Designing a minibinder against a ubiquinol-cytochrome C chaperone

The target is a ubiquinol-cytochrome C chaperone from Alphaproteobacteria, or possibly one domain of it. The site is a helical surface where aromatic and aliphatic side chains lie among charged ones.

Target sequence: MKFFAKRLEQTTERRVYELIVAQARQPWFYADLQVPDSVEGRYEMIMLHCFMVFERLSGTGSAADAFSQLVFDELFKDMDRSLRELGVGDLAVGKKVRKMAEMFYGRSEAYRAALANEAVDHGAELKGALERNVYDGTAPANGLDQLARYVVQLRDCLVDHEIDPILAGELKFPEPGSSNYAHAG

The starting binder, 66 residues long: MTPPELAEALADAMFRLYDEDGRPDPDEVIERVREIFSSELADPEARSLFDIVARFFRAYVRLQEE

This is the structural model for those sequences.
């Protein structure tokens, strides 16, 4: 009997989700960019990274669609747990799904529109979306500028990824603090 | 219909049909709801919202199976 099955008990989609969470929790975002180090702020960063990965997978085939849903299931488990801890978990099931879908749709559409316009407005719309969603309407200008540049770098990094490696659990993110050094990690 | 109203109608339809049909595979429910809302889903923005609601519906159903 082969025990490498224990290593495989962590699904590929769980591994990708954990890579997303690990990146979203890099201290640089909170200590240097002053993203609120609260349950809400940490969660907004996870959702932002998930959106960017889902956008890369979107429209690339049925295998990528299925994998994207499996990663989304992991995000949903965390969202559901967090809502229960905040006292929101007792809503009727339809209202709970509606509320989560509206929130995720609104954030996704704002980021998609902003990134589509990024070269034209030099990131102004993207900064607006990040300030509202991540900083709860109040952001230090330097932190906001750096976060917007990071998000553009994240998009460009993901565009360079091939699909099949992502589906196999291989995902790399931009280095935090890229202006001062390259962190090979 | 506004996006919040559409999201509510879609989620309500998915969970109602899921319960009424004895909790079938969620993709069967999603396709039935797509047919019911076919006129609304002619709008690309409505289709994008539908896909997100369907993602949450699938995730919820799968969590209940654990």
């Amino acid at each position: 009997m082969k025990f490498f099955a224990k290593r495989l008990e962590q699904t590929t989609e769980r591994r990708v989700y954990e890579l997303i969470v690990a990146q979203a929790r890099q201290p640089w975002f909170y200590a240097d960019l002053q993203v609120p180090d609260s349950v809400e702020g940490r969660y907004e960063m996870i959702m932002l990274h998930c959106f960017m990965v889902f956008e890369r997978l979107s429209g690339t085939g049925s295998a990528a669609d299925a994998f994207s849903q499996l990663v989304f299931d992991e995000l949903f488990k965390d969202m559901d747990r967090s809502l229960r801890e905040l006292g929101v978990g007792d809503l009727a099931v339809g209202k709970k799904v509606r509320k989560m879908a509206e929130m995720f749709y609104g954030r996704s559409e704002a980021y998609r529109a902003a990134l589509a316009n990024e070269a034209v407005d030099h990131g102004a719309e993207l900064k607006g979306a990040l300030e509202r969603n991540v900083y709860d309407g109040t952001a230090p200008a330097n932190g906001l500028d750096q976060l917007a540049r990071y998000v553009v770098q994240l998009r460009d990094c993901l565009v360079d990824h091939e699909i099949d490696p992502i589906l196999a659990g291989e995902l790399k993110f931009p280095e935090p603090g890229s202006s001062n050094y390259a962190h090979a990690g | 219909m506004t996006p919040p109203e559409l999201a509510e109608a879609l989620a309500d339809a998915m969970f109602r049909l899921y319960d009424e049909d004895g909790r079938p595979d969620p993709d069967e429910v999603i396709e039935r709801v797509r047919e019911i809302f076919s006129s609304e889903l002619a709008d690309p923005e409505a289709r994008s919202l539908f896909d997100i609601v369907a993602r949450f519906f699938r995730a919820y159903v799968r969590l209940q199976e654990e």

The binder meets the site through its first and third helices. Each step makes a few substitutions in the template, the best design so far. All structures and outcomes here are computed, and none is measured.

Problem: The first step combines p.Ala11Phe and p.Ala59Ser. Binder Ala11 only grazes the target, while Ala59 rests against target Phe72, Asp73 and Phe76. What do an added ring and hydroxyl do?

Solution: Predicted binding is improved, and this becomes the template. Phe11 packs against target Val97, Arg98 and Ala101, and Ser59 hydrogen-bonds to target Gln69 and Asp73. Filling a gap and pairing polar groups could both help.

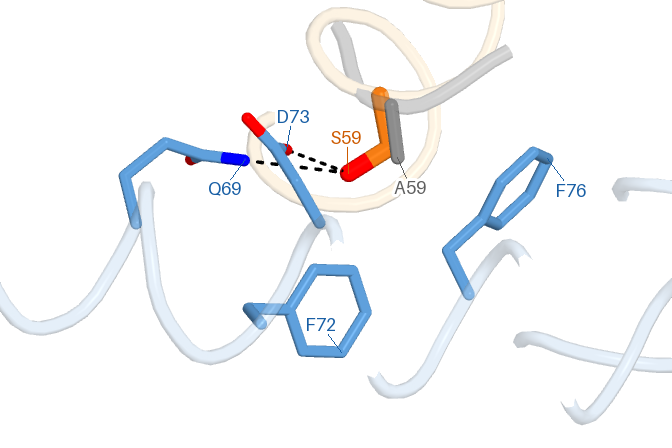
The p.Ala59Ser substitution, old side chain gray and new orange, with target Gln69, Phe72, Asp73 and Phe76 in blue. The close-ups each come from a single predicted structure, whose polar contacts are dashed; the text follows the consensus of the predictions, so the two can differ.

Problem: Binder Pro3 brushes target Tyr105, and Arg55 lies against target Gln69 and Phe72. How do p.Pro3Thr and p.Arg55Met fare?

Solution: The pair scores above the template and is carried forward. Thr3 settles against target Tyr105, while Met55 keeps a backbone hydrogen bond to target Gln69 and touches target Phe72 and Phe104. A flexible, uncharged chain plausibly suits those rings, though Thr3 may share the credit.

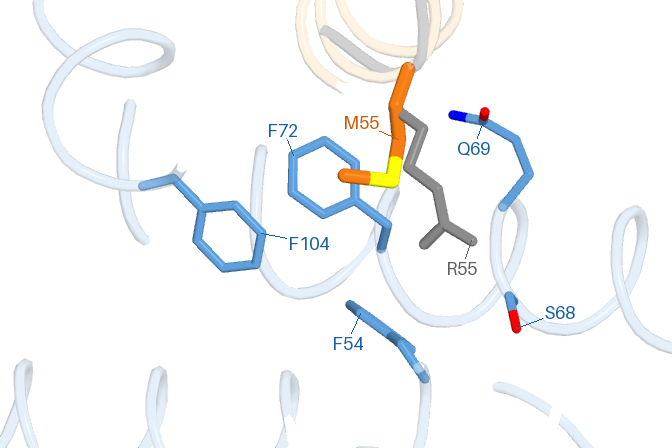
The p.Arg55Met substitution with target Gln69, Phe72 and Phe104.

Problem: Binder Leu49 touches target Tyr105, Met55 meets target Phe72 and Phe104, and Arg58 hydrogen-bonds to target Gln69. What follows from p.Leu49Ile, p.Met55Phe and p.Arg58Met?

Solution: The design is predicted to bind far more weakly. Ile49 has no stable contact, Phe55 trades target Phe104 for target Phe54, Ser68 and Gln69, and Met58 cannot make arginine's hydrogen bond. Any of these losses could matter.

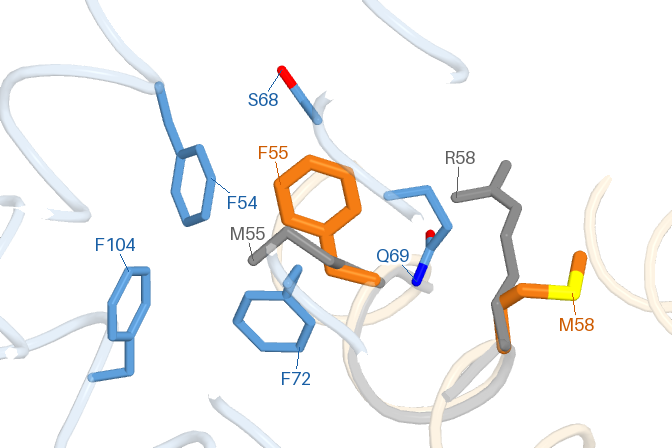
The p.Met55Phe and p.Arg58Met substitutions with target Phe54, Ser68, Gln69, Phe72 and Phe104.

Problem: This step brings p.Thr3Tyr, p.Glu8Tyr and p.Glu45Met. Binder Thr3 touches target Tyr105, Glu8 lies against target Arg98, and Glu45 has a backbone hydrogen bond with Tyr105. How do less polar replacements compare?

Solution: They are inferior by the score. The tyrosines reach no new partners, Met45 loses the hydrogen bond, and binder Ile52, Met55 and Tyr60 each shed a contact. The added bulk may unsettle the central packing.

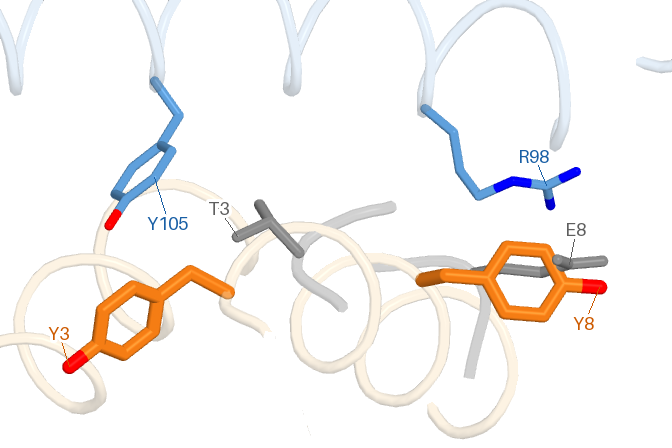
The p.Glu8Tyr and p.Thr3Tyr substitutions with target Arg98 and Tyr105.

Problem: Binder Ile52 packs against target Ala101, Phe104 and Tyr105. Phe56 sits among target Phe72, Phe76, Met79, Val97, Met100, Ala101 and Phe104. What happens with p.Ile52Glu and p.Phe56Leu?

Solution: Predicted binding is greatly reduced. Glu52 forms a salt bridge with target Arg112 but leaves Ala101 and Phe104, and Leu56 loses target Met79 and Phe104. The charge pair probably cannot repay the lost nonpolar packing.

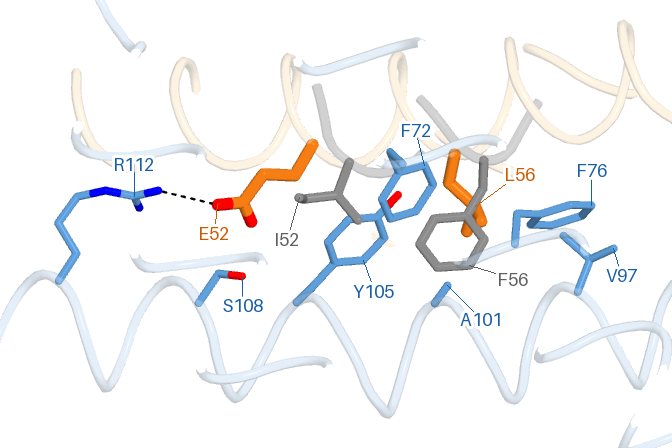
The p.Phe56Leu and p.Ile52Glu substitutions with target Phe72, Phe76, Ala101, Tyr105 and Arg112.

Problem: Binder Met55 touches target Phe72 and Phe104, Ser59 bonds to target Gln69 and Asp73, and Tyr60 covers target Phe76 and Val93. Where do p.Met55Arg, p.Ser59Tyr and p.Tyr60Ile lead?

Solution: The result scores far below the template. Arg55 gives up target Phe104, Tyr59 loses both hydrogen bonds, and Ile60 touches only target Val97. Binder Leu63 also loses its contacts, suggesting that a ring at 59 may push this end of the helix away.

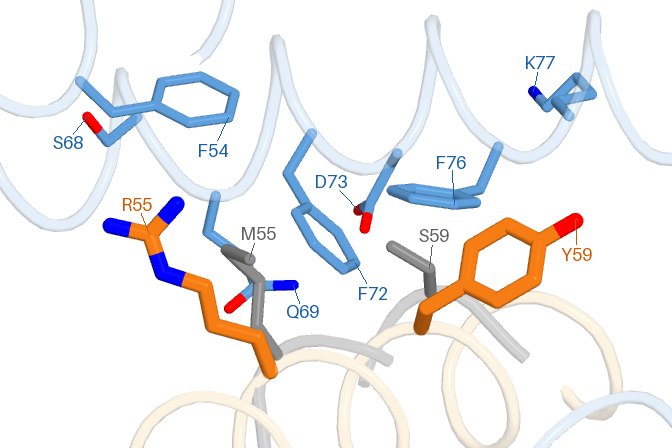
The p.Ser59Tyr and p.Met55Arg substitutions with target Gln69, Phe72, Asp73, Phe76 and Lys77.

Problem: Binder Phe56 occupies the hydrophobic center of the site, and Glu66 forms a salt bridge with target Lys77. What is the effect of p.Phe56Tyr with p.Glu66Gln?

Solution: By the score, this design is far inferior. Tyr56 keeps most of its neighbors and hydrogen-bonds to the backbone of target Met100, while Gln66 loses the salt bridge. The cost could come from burying a hydroxyl, removing the charge, or both.

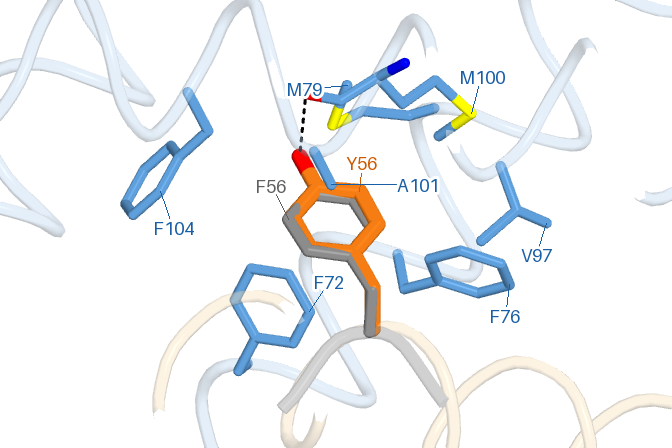
The p.Phe56Tyr substitution with target Phe72, Phe76, Met79, Met100 and Phe104.

Problem: Next come p.Ile52Val and p.Ser59Asn. Binder Ile52 meets target Ala101, Phe104 and Tyr105, and Ser59 bridges target Gln69 and Asp73. Do these modest changes matter?

Solution: Predicted binding is sharply reduced. Val52 keeps the same partners, but Asn59 loses the bond to target Gln69, and binder Met55 and Tyr60 each lose an aromatic contact. Position 59 may have little room for anything beyond serine.

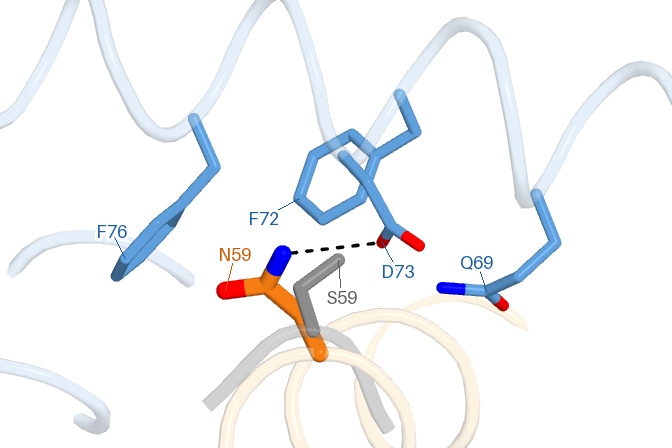
The p.Ser59Asn substitution with target Gln69, Phe72, Asp73 and Phe76.

Problem: Binder Glu8 lies against target Arg98, and Leu49 against target Tyr105. How does the design respond to p.Glu8Trp and p.Leu49Ile?

Solution: It scores far below the template. Both residues keep their partners, but binder Ile52 loses target Ala101 and Phe104. Isoleucine at 49, branching close to the backbone, may shift the helix, although Trp8 could also be responsible.

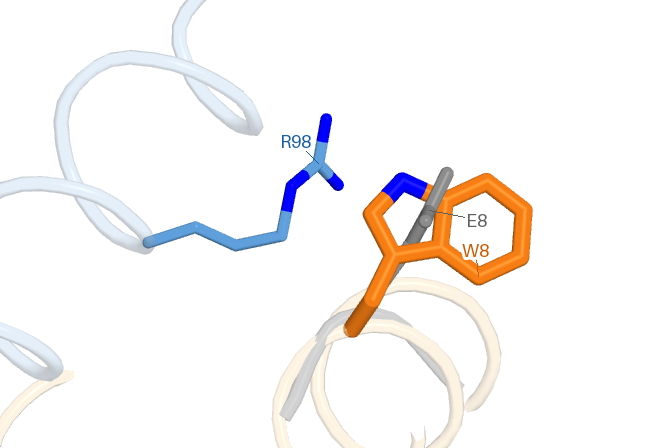
The p.Glu8Trp substitution with target Arg98.

Problem: Binder Phe11 covers target Val97, Arg98 and Ala101, near the central Phe56. What happens when p.Phe11Met and p.Phe56Ile replace both rings?

Solution: The binder is predicted to bind much more weakly. Its pose shifts, with Met11 moving to target Glu102 and Tyr105, and Ile56 losing target Phe76, Met79, Val97 and Met100. The two rings may jointly hold the binder in register.

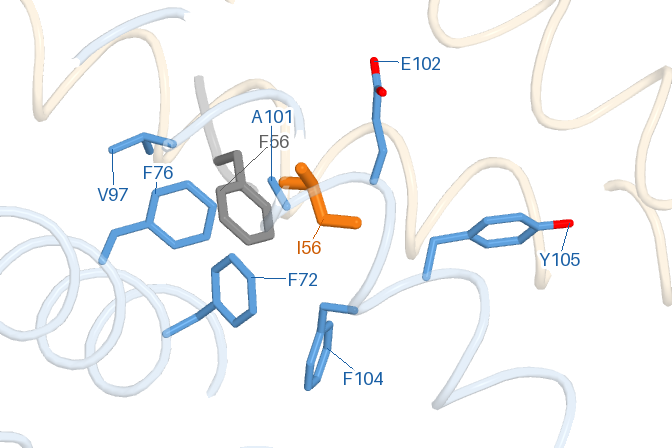
The p.Phe56Ile substitution with target Phe72, Phe76, Ala101, Phe104 and Tyr105.

Problem: Binder Ile52 contacts target Ala101, Phe104 and Tyr105, and Tyr60 contacts target Phe76 and Val93. How do p.Ile52Gln and p.Tyr60Leu compare?

Solution: The pair is far inferior by the score. Leu60 keeps its partners and adds target Val97, whereas Gln52 retains only target Tyr105. As with glutamate, a polar group at 52 seems poorly matched to this patch, though losing the ring at 60 may contribute.

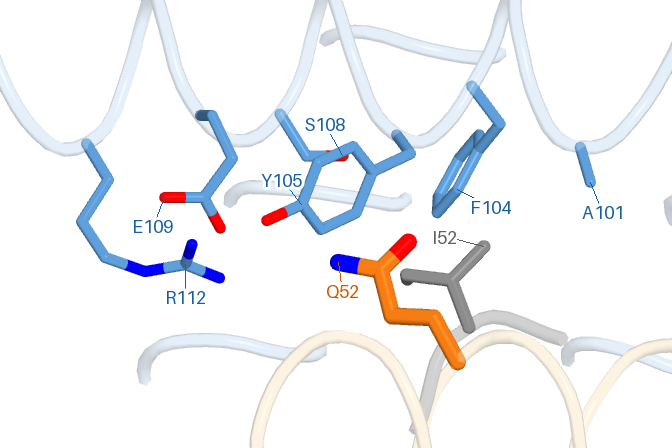
The p.Ile52Gln substitution with target Ala101, Phe104 and Tyr105.

Problem: Binder Leu49 touches target Tyr105, Arg58 bonds to target Gln69, and Ser59 bonds to both Gln69 and Asp73. What comes of p.Leu49Ile, p.Arg58His and p.Ser59Asp?

Solution: Predicted binding is greatly reduced, and the binder cannot be placed reliably, so there are no contacts to interpret. Repulsion between Asp59 and target Asp73 is one possible cause.

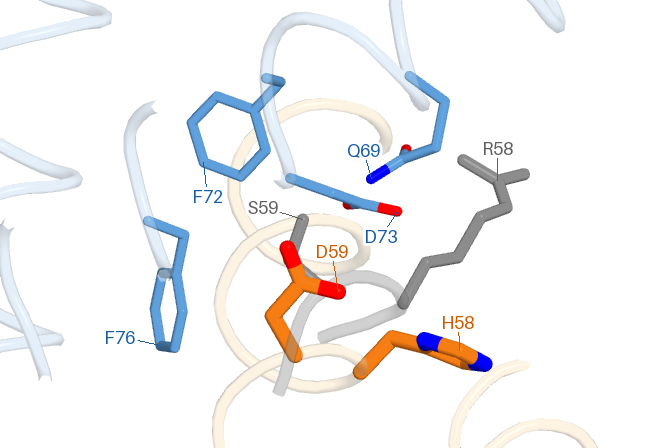
The p.Ser59Asp and p.Arg58His substitutions with target Gln69, Phe72, Asp73 and Phe76.

Problem: Binder Glu45 has a backbone hydrogen bond with target Tyr105, while Ile52 and Phe56 share target Ala101 and Phe104. What do p.Glu45Pro, p.Ile52Val and p.Phe56Val do?

Solution: Predicted binding is essentially unchanged, and the template stays. Pro45 only skims target Tyr105, Val52 keeps its partners, and Val56 loses target Met79, Met100 and Phe104. The contacts do not explain this tolerance, but it shows that a ring at 56 is not always required. It also points to Asn59 as the likelier cause of the earlier drop involving Val52.

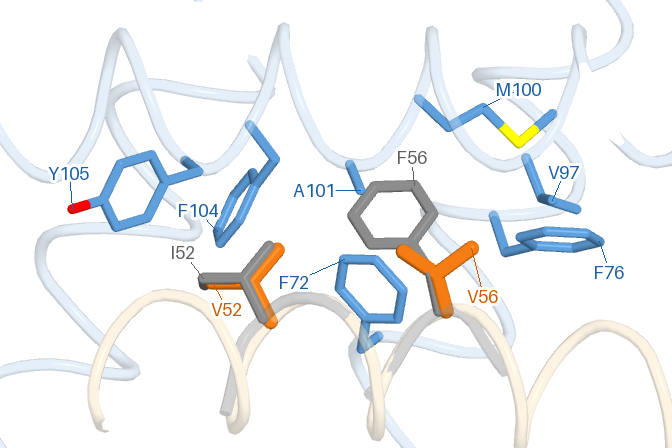
The p.Phe56Val and p.Ile52Val substitutions with target Phe72, Phe76, Ala101, Phe104 and Tyr105.

Problem: Binder Ala7 touches target Glu102, Glu8 lies against target Arg98, and Glu65 has no lasting contact. How do p.Ala7Leu, p.Glu8Asn and p.Glu65Gln fare?

Solution: The design is predicted to bind more tightly and becomes the template. Leu7 spans target Arg98, Ala101 and Glu102, Asn8 hydrogen-bonds to Arg98, and Gln65 stays clear of the target. The first helix probably fits more closely, though no single substitution can be credited.

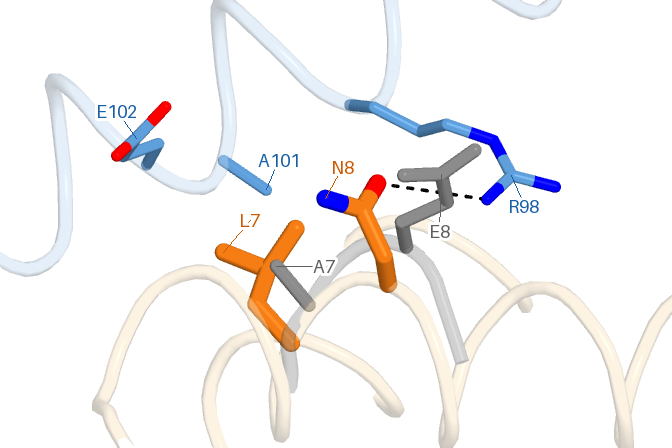
The p.Ala7Leu and p.Glu8Asn substitutions with target Arg98, Ala101 and Glu102.

Problem: Binder Leu10 makes no regular contact with the target, and Tyr60 packs against target Phe76, Val93 and Val97. What changes with p.Leu10Met and p.Tyr60Phe?

Solution: The design scores about level with the template, which is retained. Met10 remains outside the interface and Phe60 keeps the same partners, so the tyrosine hydroxyl appears dispensable.

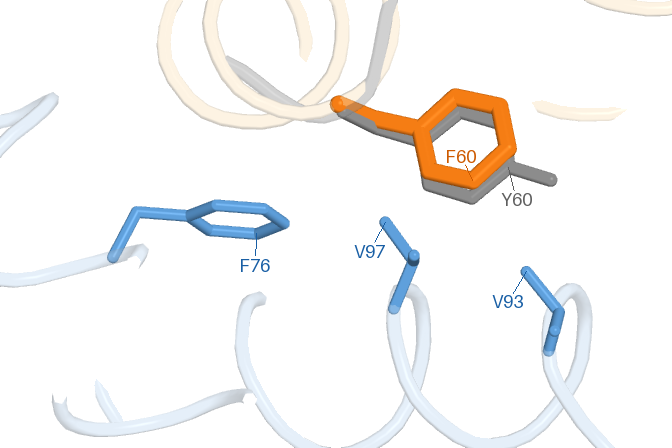
The p.Tyr60Phe substitution with target Phe76, Val93 and Val97.

The best design carries p.Pro3Thr, p.Ala7Leu, p.Glu8Asn, p.Ala11Phe, p.Arg55Met, p.Ala59Ser and p.Glu65Gln. It scores far above the start, with a confidently predicted interface.

Its sequence: MTTPELLNALFDAMFRLYDEDGRPDPDEVIERVREIFSSELADPEARSLFDIVAMFFRSYVRLQQE

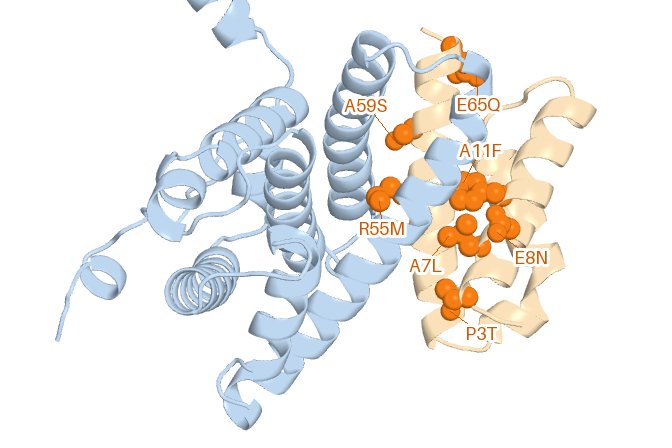
The final complex, with the target pale blue, the binder pale orange and side chains that differ from the start as orange spheres.

For this target, the predictions favor a nonpolar center, with binder Ile52, Met55, Phe56 and an aromatic residue at 60 covering target Phe72, Phe76, Val97, Ala101 and Phe104. Valines at 52 and 56 are tolerated in one combination. On the first helix, they favor Leu7 and Phe11 packing around target Ala101, and Asn8 bonding to target Arg98. Binder Thr3 and Leu49 rest against target Tyr105.

Along the polar edge, the favored design has a small hydroxyl at 59 to reach target Gln69 and Asp73. It also keeps binder Arg58, Arg62 and Glu66 paired with target Gln69, Asp73 and Lys77, respectively.

The predictions argue against polar residues at 52, anything larger than serine at 59, isoleucine at 49 and bulky rings at 8. Each appears only alongside other substitutions, so these warnings rest on recurring patterns.